Shaping a nanobody against a Bacillus LytTR domain

The target is an HTH LytTR-type domain-containing protein from Bacillus manliponensis: MTLFIAEEKLIIYRKSQINVIPVNEIIFIEKSNKDTLIHTRNKNFSVNYTLKDLELKLPSNFIRCHRSFIINMNLIFEMRNLNENCYSIQFNNCKKDALFNKDNIRKISYLQCLKN

The starting binder is a nanobody: QVQLVETGGGLVQAGGSLRLSCAASGRTISTRFMAWFRQAPGTEREFVALIEFLGGTVYADSVKGRFVISRDNDKNMAYLQMNSLKSEDTAIYYCGAGFRLPKTVSEVRSAIRYWGQGTQVTVSS

This is the structural model for those sequences.
């Protein structure tokens, strides 16, 4: 399996098929058991890359917000205070939530300033 | 639904300070960004400052160095510390919030999903 980003698309080469996923359709990515699941609006894609590997390949609007999650900050619908350690992250048109570790907020060097 | 309530407005002498607060309520949610706009009589509502969920800030040139925006994500609150106030700062100050961070300052107004009712700030000479 070979995975890379080109022209704002995540391209997954498999033995018998190629998956082409627009990066802006990736909602969040989670570690589930031994699998890494890429969630999009319509379907999920299982890959054998780690969250650390994917974090290095994805654009800056994708944030490693938890040891088990990478989220697309552009698709967040709602963030809820879940407990003392985490926010629950809800996305537009997605029934599954992600977690944002509160300790990571200060550790994230993602400073996106709006352009004039 | 999210409801925004501004507090802390009032009358202050030039050179003085005020701290505005904006509480987002109605449920236990945090917004992607919160922003302050202001409107003086006979003018359009103008951008003042924005803070996004991870702490990034943007200021209008007219307030940079004098105003400081901050937020508390757990309480879903935004604050605007206004220092060295001038008569030109007299306006109704509105809090706004949204779920998607726009790419440019000119897009902030249209990206706001919820507005507060506003709080009057009057700076006397």
């Amino acid at each position: 399996m070979t995975l890379f980003i080109a022209e704002e698309k995540l391209i997954i080469y498999r033995k018998s098929q190629i998956n082409v996923i627009p990066v802006n359709e990736i909602i969040f990515i989670e570690k589930s058991n031994k699998d890494t699941l890429i969630h999009t609006r319509n379907k999920n894609f299982s890959v054998n890359y780690t969250l650390k590997d994917l974090e290095l390949k994805l654009p800056s609007n994708f944030i490693r917000c938890h040891r088990s999650f990478i989220i697309n900050m552009n698709l967040i619908f709602e963030m809820r205070n879940l407990n003392e350690n985490c926010y629950s992250i809800q996305f537009n048109n997605c029934k599954k939530d992600a977690l944002f570790n509160k300790d990571n907020i200060r550790k994230i060097s993602y400073l996106q300033c709006l352009k004039n | 639904q999210v409801q925004l309530v501004e507090t802390g407005g009032g009358l202050v002498q030039a050179g003085g300070s005020l701290r505005l607060s904006c509480a987002a309520s109605g449920r236990t949610i945090s917004t992607r960004f919160m922003a302050w706009f202001r409107q003086a009589p006979g003018t359009e509502r103008e951008f003042v400052a924005l803070i996004e969920f991870l702490g990034g800030t943007v200021y209008a040139d007219s307030v940079k160095g004098r105003f400081v925006i901050s937020r508390d994500n757990d309480k879903n609150m935004a604050y605007l510390q206004m220092n060295s106030l001038k008569s030109e700062d007299t306006a109704i100050y509105y809090c706004g919030a949204g779920f998607r961070l726009p790419k440019t300052v000119s897009e902030v107004r249209s990206a706001i999903r919820y507005w507060g009712q506003g709080t009057q700030v009057t700076v006397s000479s």

The site includes the target's strand from F77 to N81, nearby M73, Y87, F100 and I105, and a tail from Y110 to N116. Residues are numbered sequentially along each chain, not by an antibody scheme. All structures and binding effects here are computed rather than observed. Each step edits the current lead, initially the starting nanobody.

Step 1 makes T28D and S30H in CDR1 and V105I in CDR3. T28 grazes the target's strand, while S30 and V105 form backbone hydrogen bonds with target M79 and K115, respectively. The model suggests that affinity ends up far lower. It cannot place the variant reliably, so no single edit can be blamed.

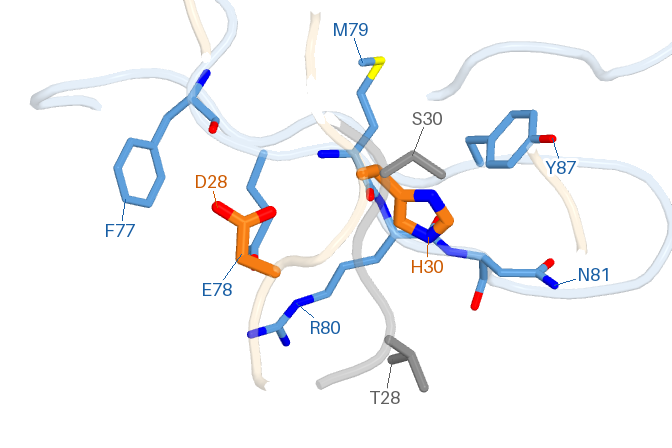
T28D and S30H overlaid on the earlier pose near target M79, R80 and N81, with old side chains gray, new ones orange and target residues blue. Throughout, dashed lines are the polar contacts of just the one model drawn; the description keeps to bonds found in a majority of the models.

Step 2 pairs L54Q in CDR2 with F99K in CDR3. L54 rests against target M73, F100 and Y110, while F99 brushes target I76 and F77. The binder bearing both is predicted to underperform the current lead badly, with no dependable pose. A polar amide may suit L54's greasy surroundings poorly, though the lysine could also contribute.

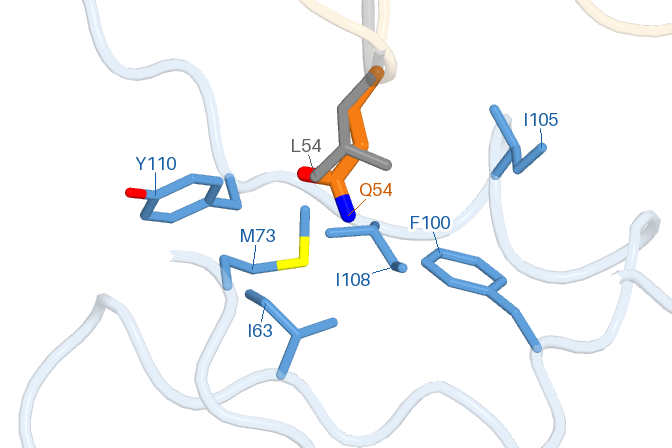
L54Q overlaid on the earlier pose among target M73, F100, I105 and Y110.

Step 3 combines R27G and R32F in CDR1 with V58Q in CDR2. R27 sits near the like-charged target R80, R32 leans on target M73, and V58 on target L114. Together, these edits sharply weaken predicted affinity. No trustworthy pose emerges, and any relief from removing the charge repulsion is hidden.

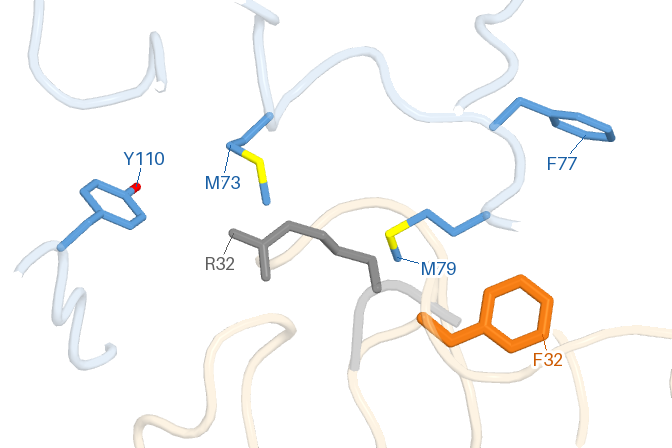
R32F overlaid on the earlier pose near target M73, F77 and M79.

Step 4 makes I29L and S30L. I29 lies against target E78, and S30 against target M79, where it also bonds backbone to backbone. With this pair, the binder ends up binding better in the model. L29 now reaches target R80 as well, and L30 adds target Y87 while keeping the hydrogen bond. The leucines probably cover more of the strand without disturbing the backbone pairing. Both enter the current lead.

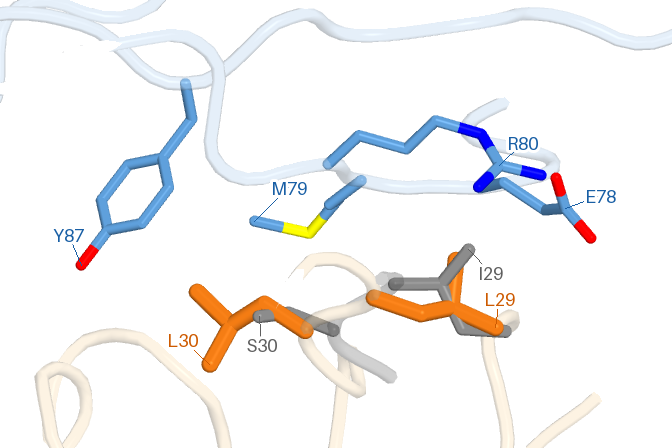
I29L and S30L beside target E78, M79, R80 and Y87.

Step 5 brings T28I, G55R in CDR2 and K103Y in CDR3. T28 now shares a backbone hydrogen bond with target N81, K103 shares one with target K115, and G55 has no lasting contact. The trio greatly weakens predicted binding and leaves the pose uncertain. Side chains can influence backbone pairing through loop shape, but the culprit here is unknown.

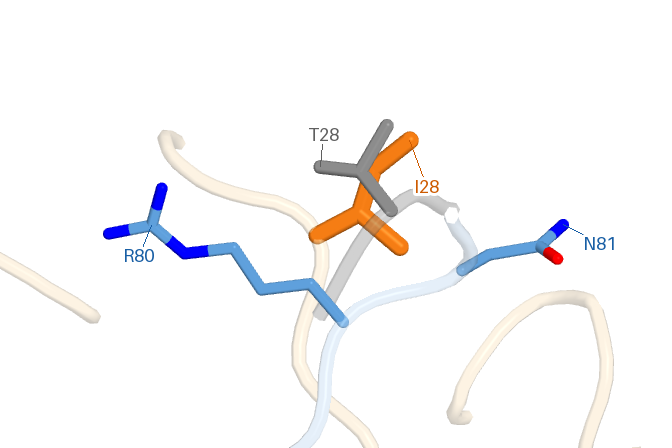
T28I near target R80 and N81.

Step 6 is F99L alone, replacing the ring that brushes target I76 and F77. The model suggests that this leaves affinity higher than before. L99 itself only skims target F77 and E78, but the binder's R32 gains contact with target M79, and its R100 with target F77. The smaller side chain may let its neighbors settle closer. F99L joins the current lead.

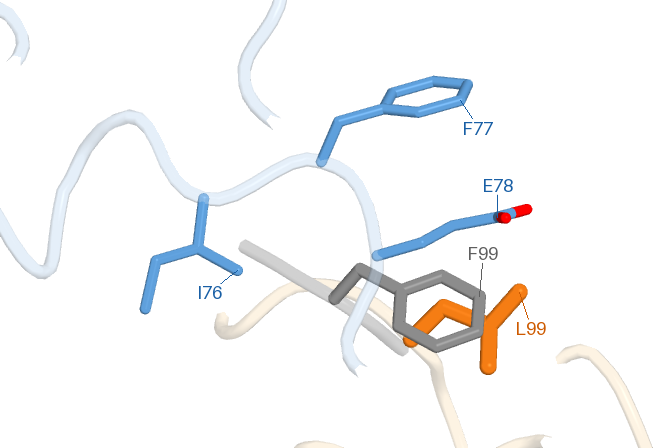
F99L beside target I76, F77 and E78.

Step 7 is E52Y, at a CDR2 glutamate lying against target Y110. The binder bearing it falls far behind the current lead in the prediction, and no reliable complex forms. An aromatic partner for Y110 sounds plausible, but this spot may depend on glutamate's particular shape or charge.

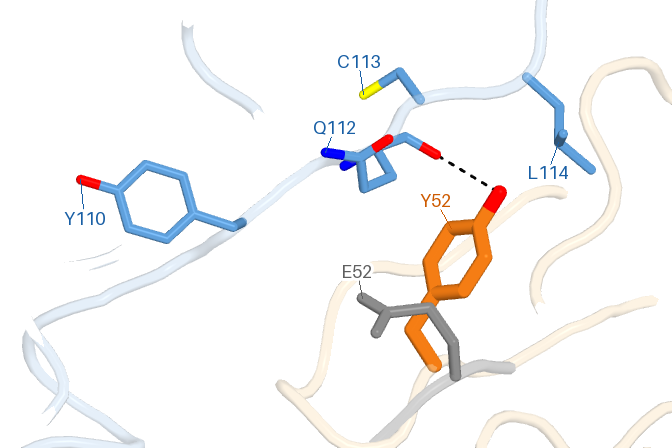
E52Y near target Y110, Q112, C113 and L114.

Step 8 makes L50F in CDR2, plus L101M and P102F in CDR3. Both leucines press against target L114, which P102 only grazes. This set improves predicted affinity. F50 and F102 both sit against L114, while M101 touches it lightly. The two rings probably enclose that leucine better, although the edits share the credit. All three are carried forward.

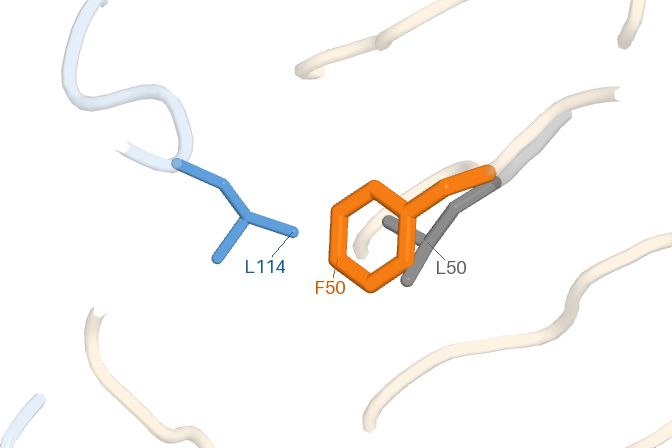
L50F beside target L114.

Step 9 combines T31V in CDR1 with L54N and V58S. T31 skims target M79, L54 nestles among target M73, F100, I105 and Y110, and V58 meets target L114. As for this variant, it is expected to bind far worse, and the model finds no convincing placement. Trading two hydrophobic contacts for small polar groups is a likely cause.

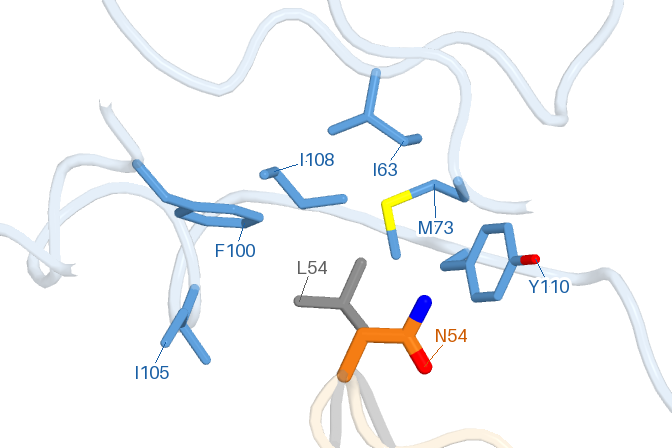
L54N overlaid on the earlier pose among target M73, F100, I105 and Y110.

Step 10 pairs the reversal F50L with E52N. F50 contacts target L114, and E52 contacts target Y110. The pair weakens computed binding severely, leaving no credible pose. Leucine at 50 allowed a bound pose in earlier leads, so suspicion falls more on the shorter, uncharged asparagine.

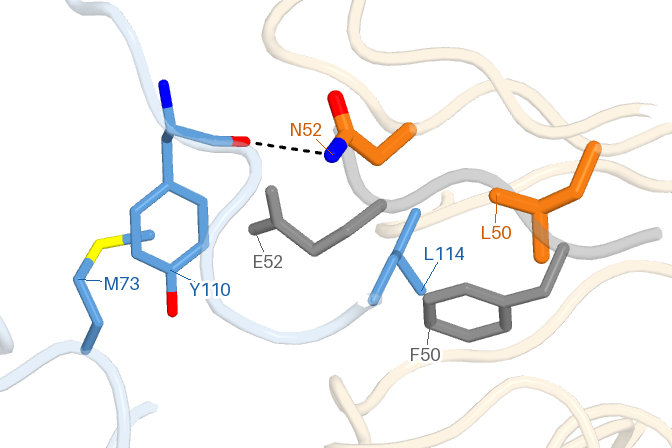
E52N and F50L near target M73, Y110 and L114.

Step 11 makes G56F in CDR2 and L99V. G56 lies lightly against target Y110, and L99 against target F77 and E78. The model suggests that affinity ends up lower. F56 reaches target Q112, C113 and L114, the binder's T104 gains target K115, and V99 skims target I76 and F77. However, the binder's L29 loses target R80, E52 loses target Y110, and R100 loses a hydrogen bond to the target's F77 backbone. Those losses may outweigh the gains.

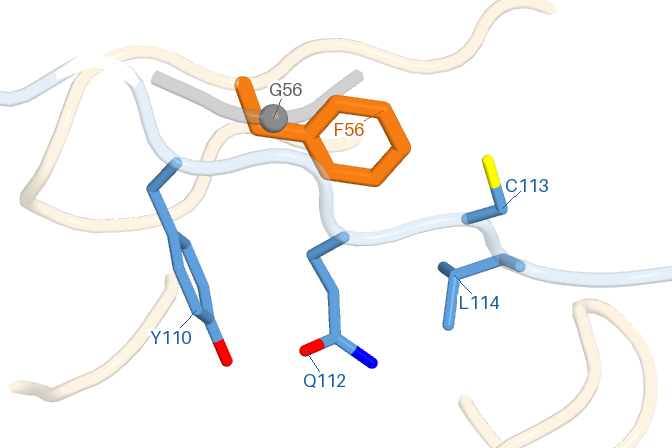
G56F near target Y110, Q112, C113 and L114.

Step 12 tries G56F alone, again replacing the glycine that grazes target Y110. The binder bearing it is predicted to perform like the current lead, and the edit is not kept. F56 meets target Q112 and L114, and the binder's T104 meets target K115, so added contact need not mean added affinity. This points to L99V as the liability in step 11, perhaps because valine's shorter, branched shape supports its neighbors less well.

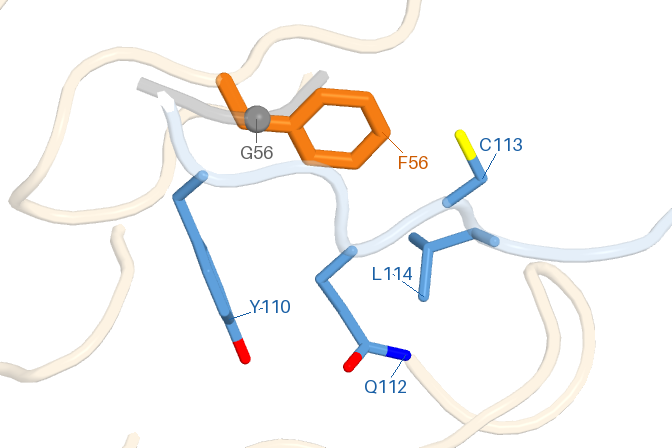
G56F on its own beside target Q112 and L114.

Step 13 combines F50Y and T57V in CDR2 with F102L. Both phenylalanines flank target L114, and T57 brushes target C113. These edits cut predicted affinity heavily. None of the new residues keeps a stable contact. The binder's L54 and M101 pick up target I108 and M73, respectively, but V58 loses target L114, and E52 and L54 lose target Y110. The hold on the target's tail seems to unravel.

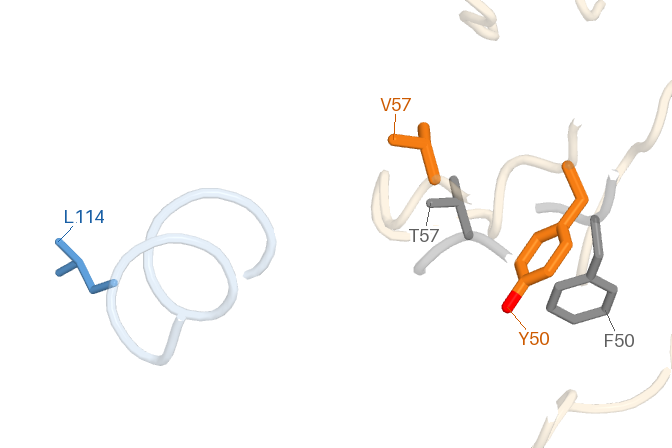
F50Y and T57V near target L114.

Step 14 pairs E52T with L99R. E52 rests on target Y110, and L99 skims target F77 and E78. With these two, the binder ends up binding far worse in the model, which cannot settle on a pose. Either could be responsible, since both replacing E52 and putting a positive charge at 99 have accompanied earlier drops.

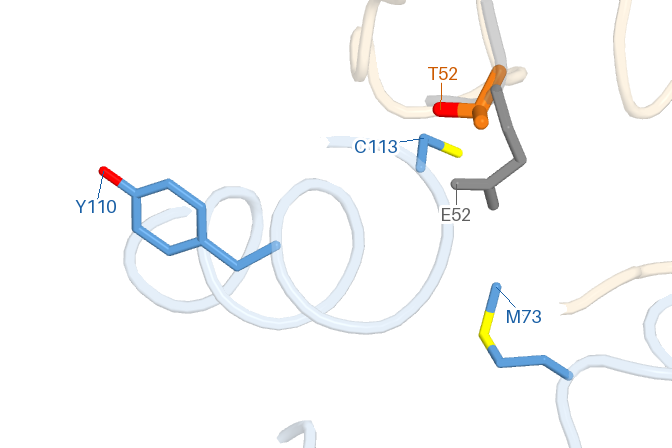
E52T near target M73, Y110 and C113.

Step 15 is F53I, at a CDR2 ring lodged against target M73, M79 and F100. F53I greatly weakens predicted binding, and no dependable pose remains. Isoleucine is hydrophobic too, so this patch probably needs the ring's size and flat face.

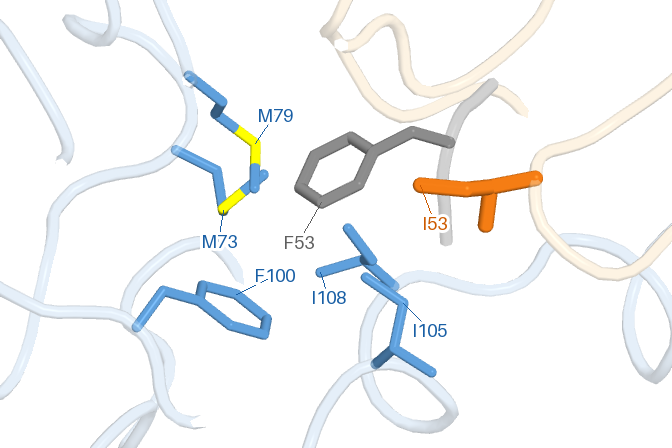
F53I among target M73, M79, F100 and I105.

Step 16 is L54V, at the leucine surrounded by target M73, F100, I105 and Y110. The model suggests that this leaves affinity far lower, again without a reliable placement. Valine stays nonpolar but is shorter and branches nearer the backbone. Taken with the glutamine and asparagine variants, this implies a need for both leucine's reach and its hydrophobicity.

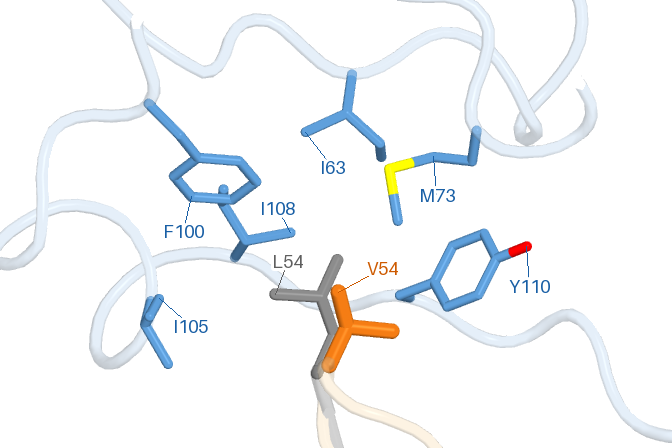
L54V overlaid on the earlier pose among target M73, F100, I105 and Y110.

Step 17 is R32A. R32 lies along target M73 and M79 and hydrogen-bonds to the M73 backbone. The binder bearing alanine is predicted to trail the current lead by a wide margin. The pose shifts: the binder's A32, F33 and F50 gather against target Y110, and E52 bonds to its backbone. Meanwhile, the binder's F53 loses target M79 and F100, and L29 loses target R80. Arginine's long stem and polar tip likely hold the binder in register.

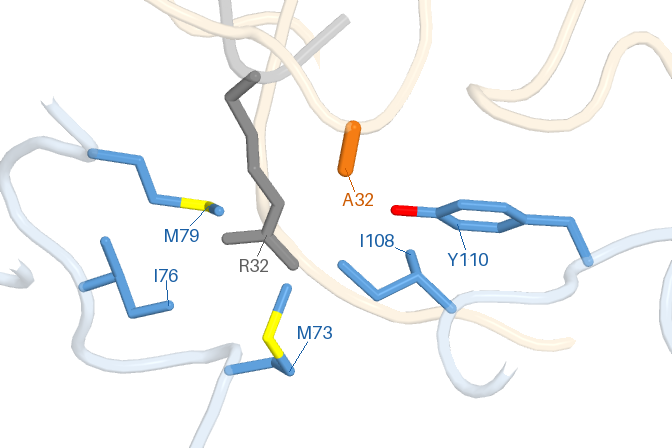
R32A near target M73, M79 and Y110.

Step 18 is F102L alone, at the CDR3 ring against target L114. This edit markedly weakens predicted affinity. L102 only grazes target Q112 and L114. The binder's M101 gains target N74, but R32 loses target M79, and R100 loses both its contact and its hydrogen bond with target F77. The ring appears to steady the interface well beyond its own partner.

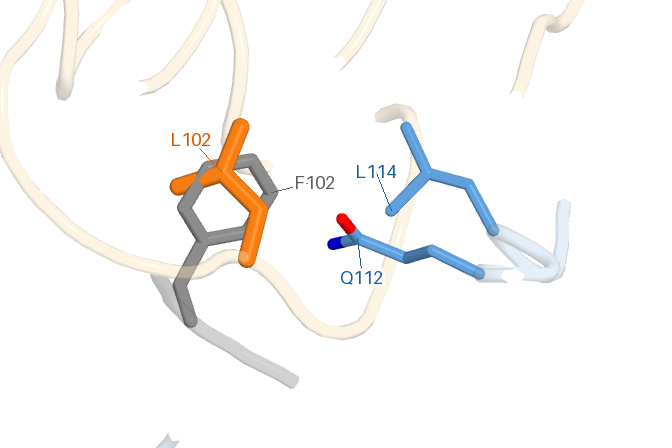
F102L beside target Q112 and L114.

The best design overall comes from step 8 and carries I29L, S30L, L50F, F99L, L101M and P102F. It is predicted to bind far better than the start, with a confidently modelled interface: QVQLVETGGGLVQAGGSLRLSCAASGRTLLTRFMAWFRQAPGTEREFVAFIEFLGGTVYADSVKGRFVISRDNDKNMAYLQMNSLKSEDTAIYYCGAGLRMFKTVSEVRSAIRYWGQGTQVTVSS

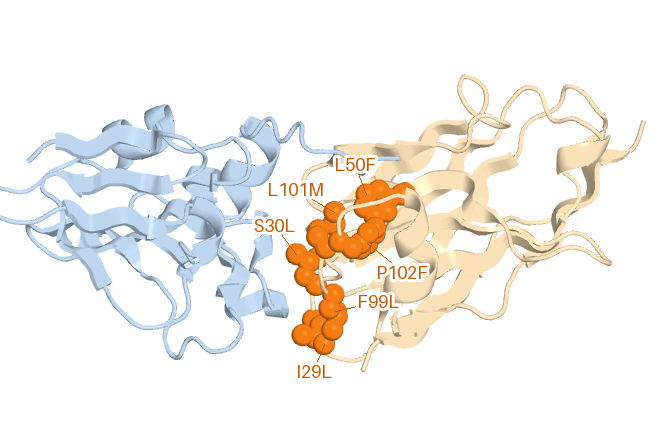
The final complex, with the target pale blue, the binder pale orange and side chains that differ from the start as orange spheres.

The predictions favor a binder that fills the target's hydrophobic patch around M73, M79, F100, I105 and Y110 with an aromatic ring at 53 and leucine at 54. Beside them, they favor arginine at 32, bonding to the target's M73 backbone, and glutamate at 52 against target Y110. Target L114 is best surrounded by nonpolar side chains, here the binder's F50, V58 and especially F102.

Backbone hydrogen bonds secure the edges, from binder T28 and L30 to target N81 and M79, and from binder K103 and V105 to target K115. Leucines at 29 and 30 cover the target's strand, and leucine at 99 seems to help binder R100 settle against target F77. The predictions argue against smaller side chains at 32, 53 and 54, leucine at 102, and replacing E52. Polar groups at 54 or 58 and positive charge at 99 also look risky, though they appear only alongside other edits, and extra bulk at 56 brings no predicted gain.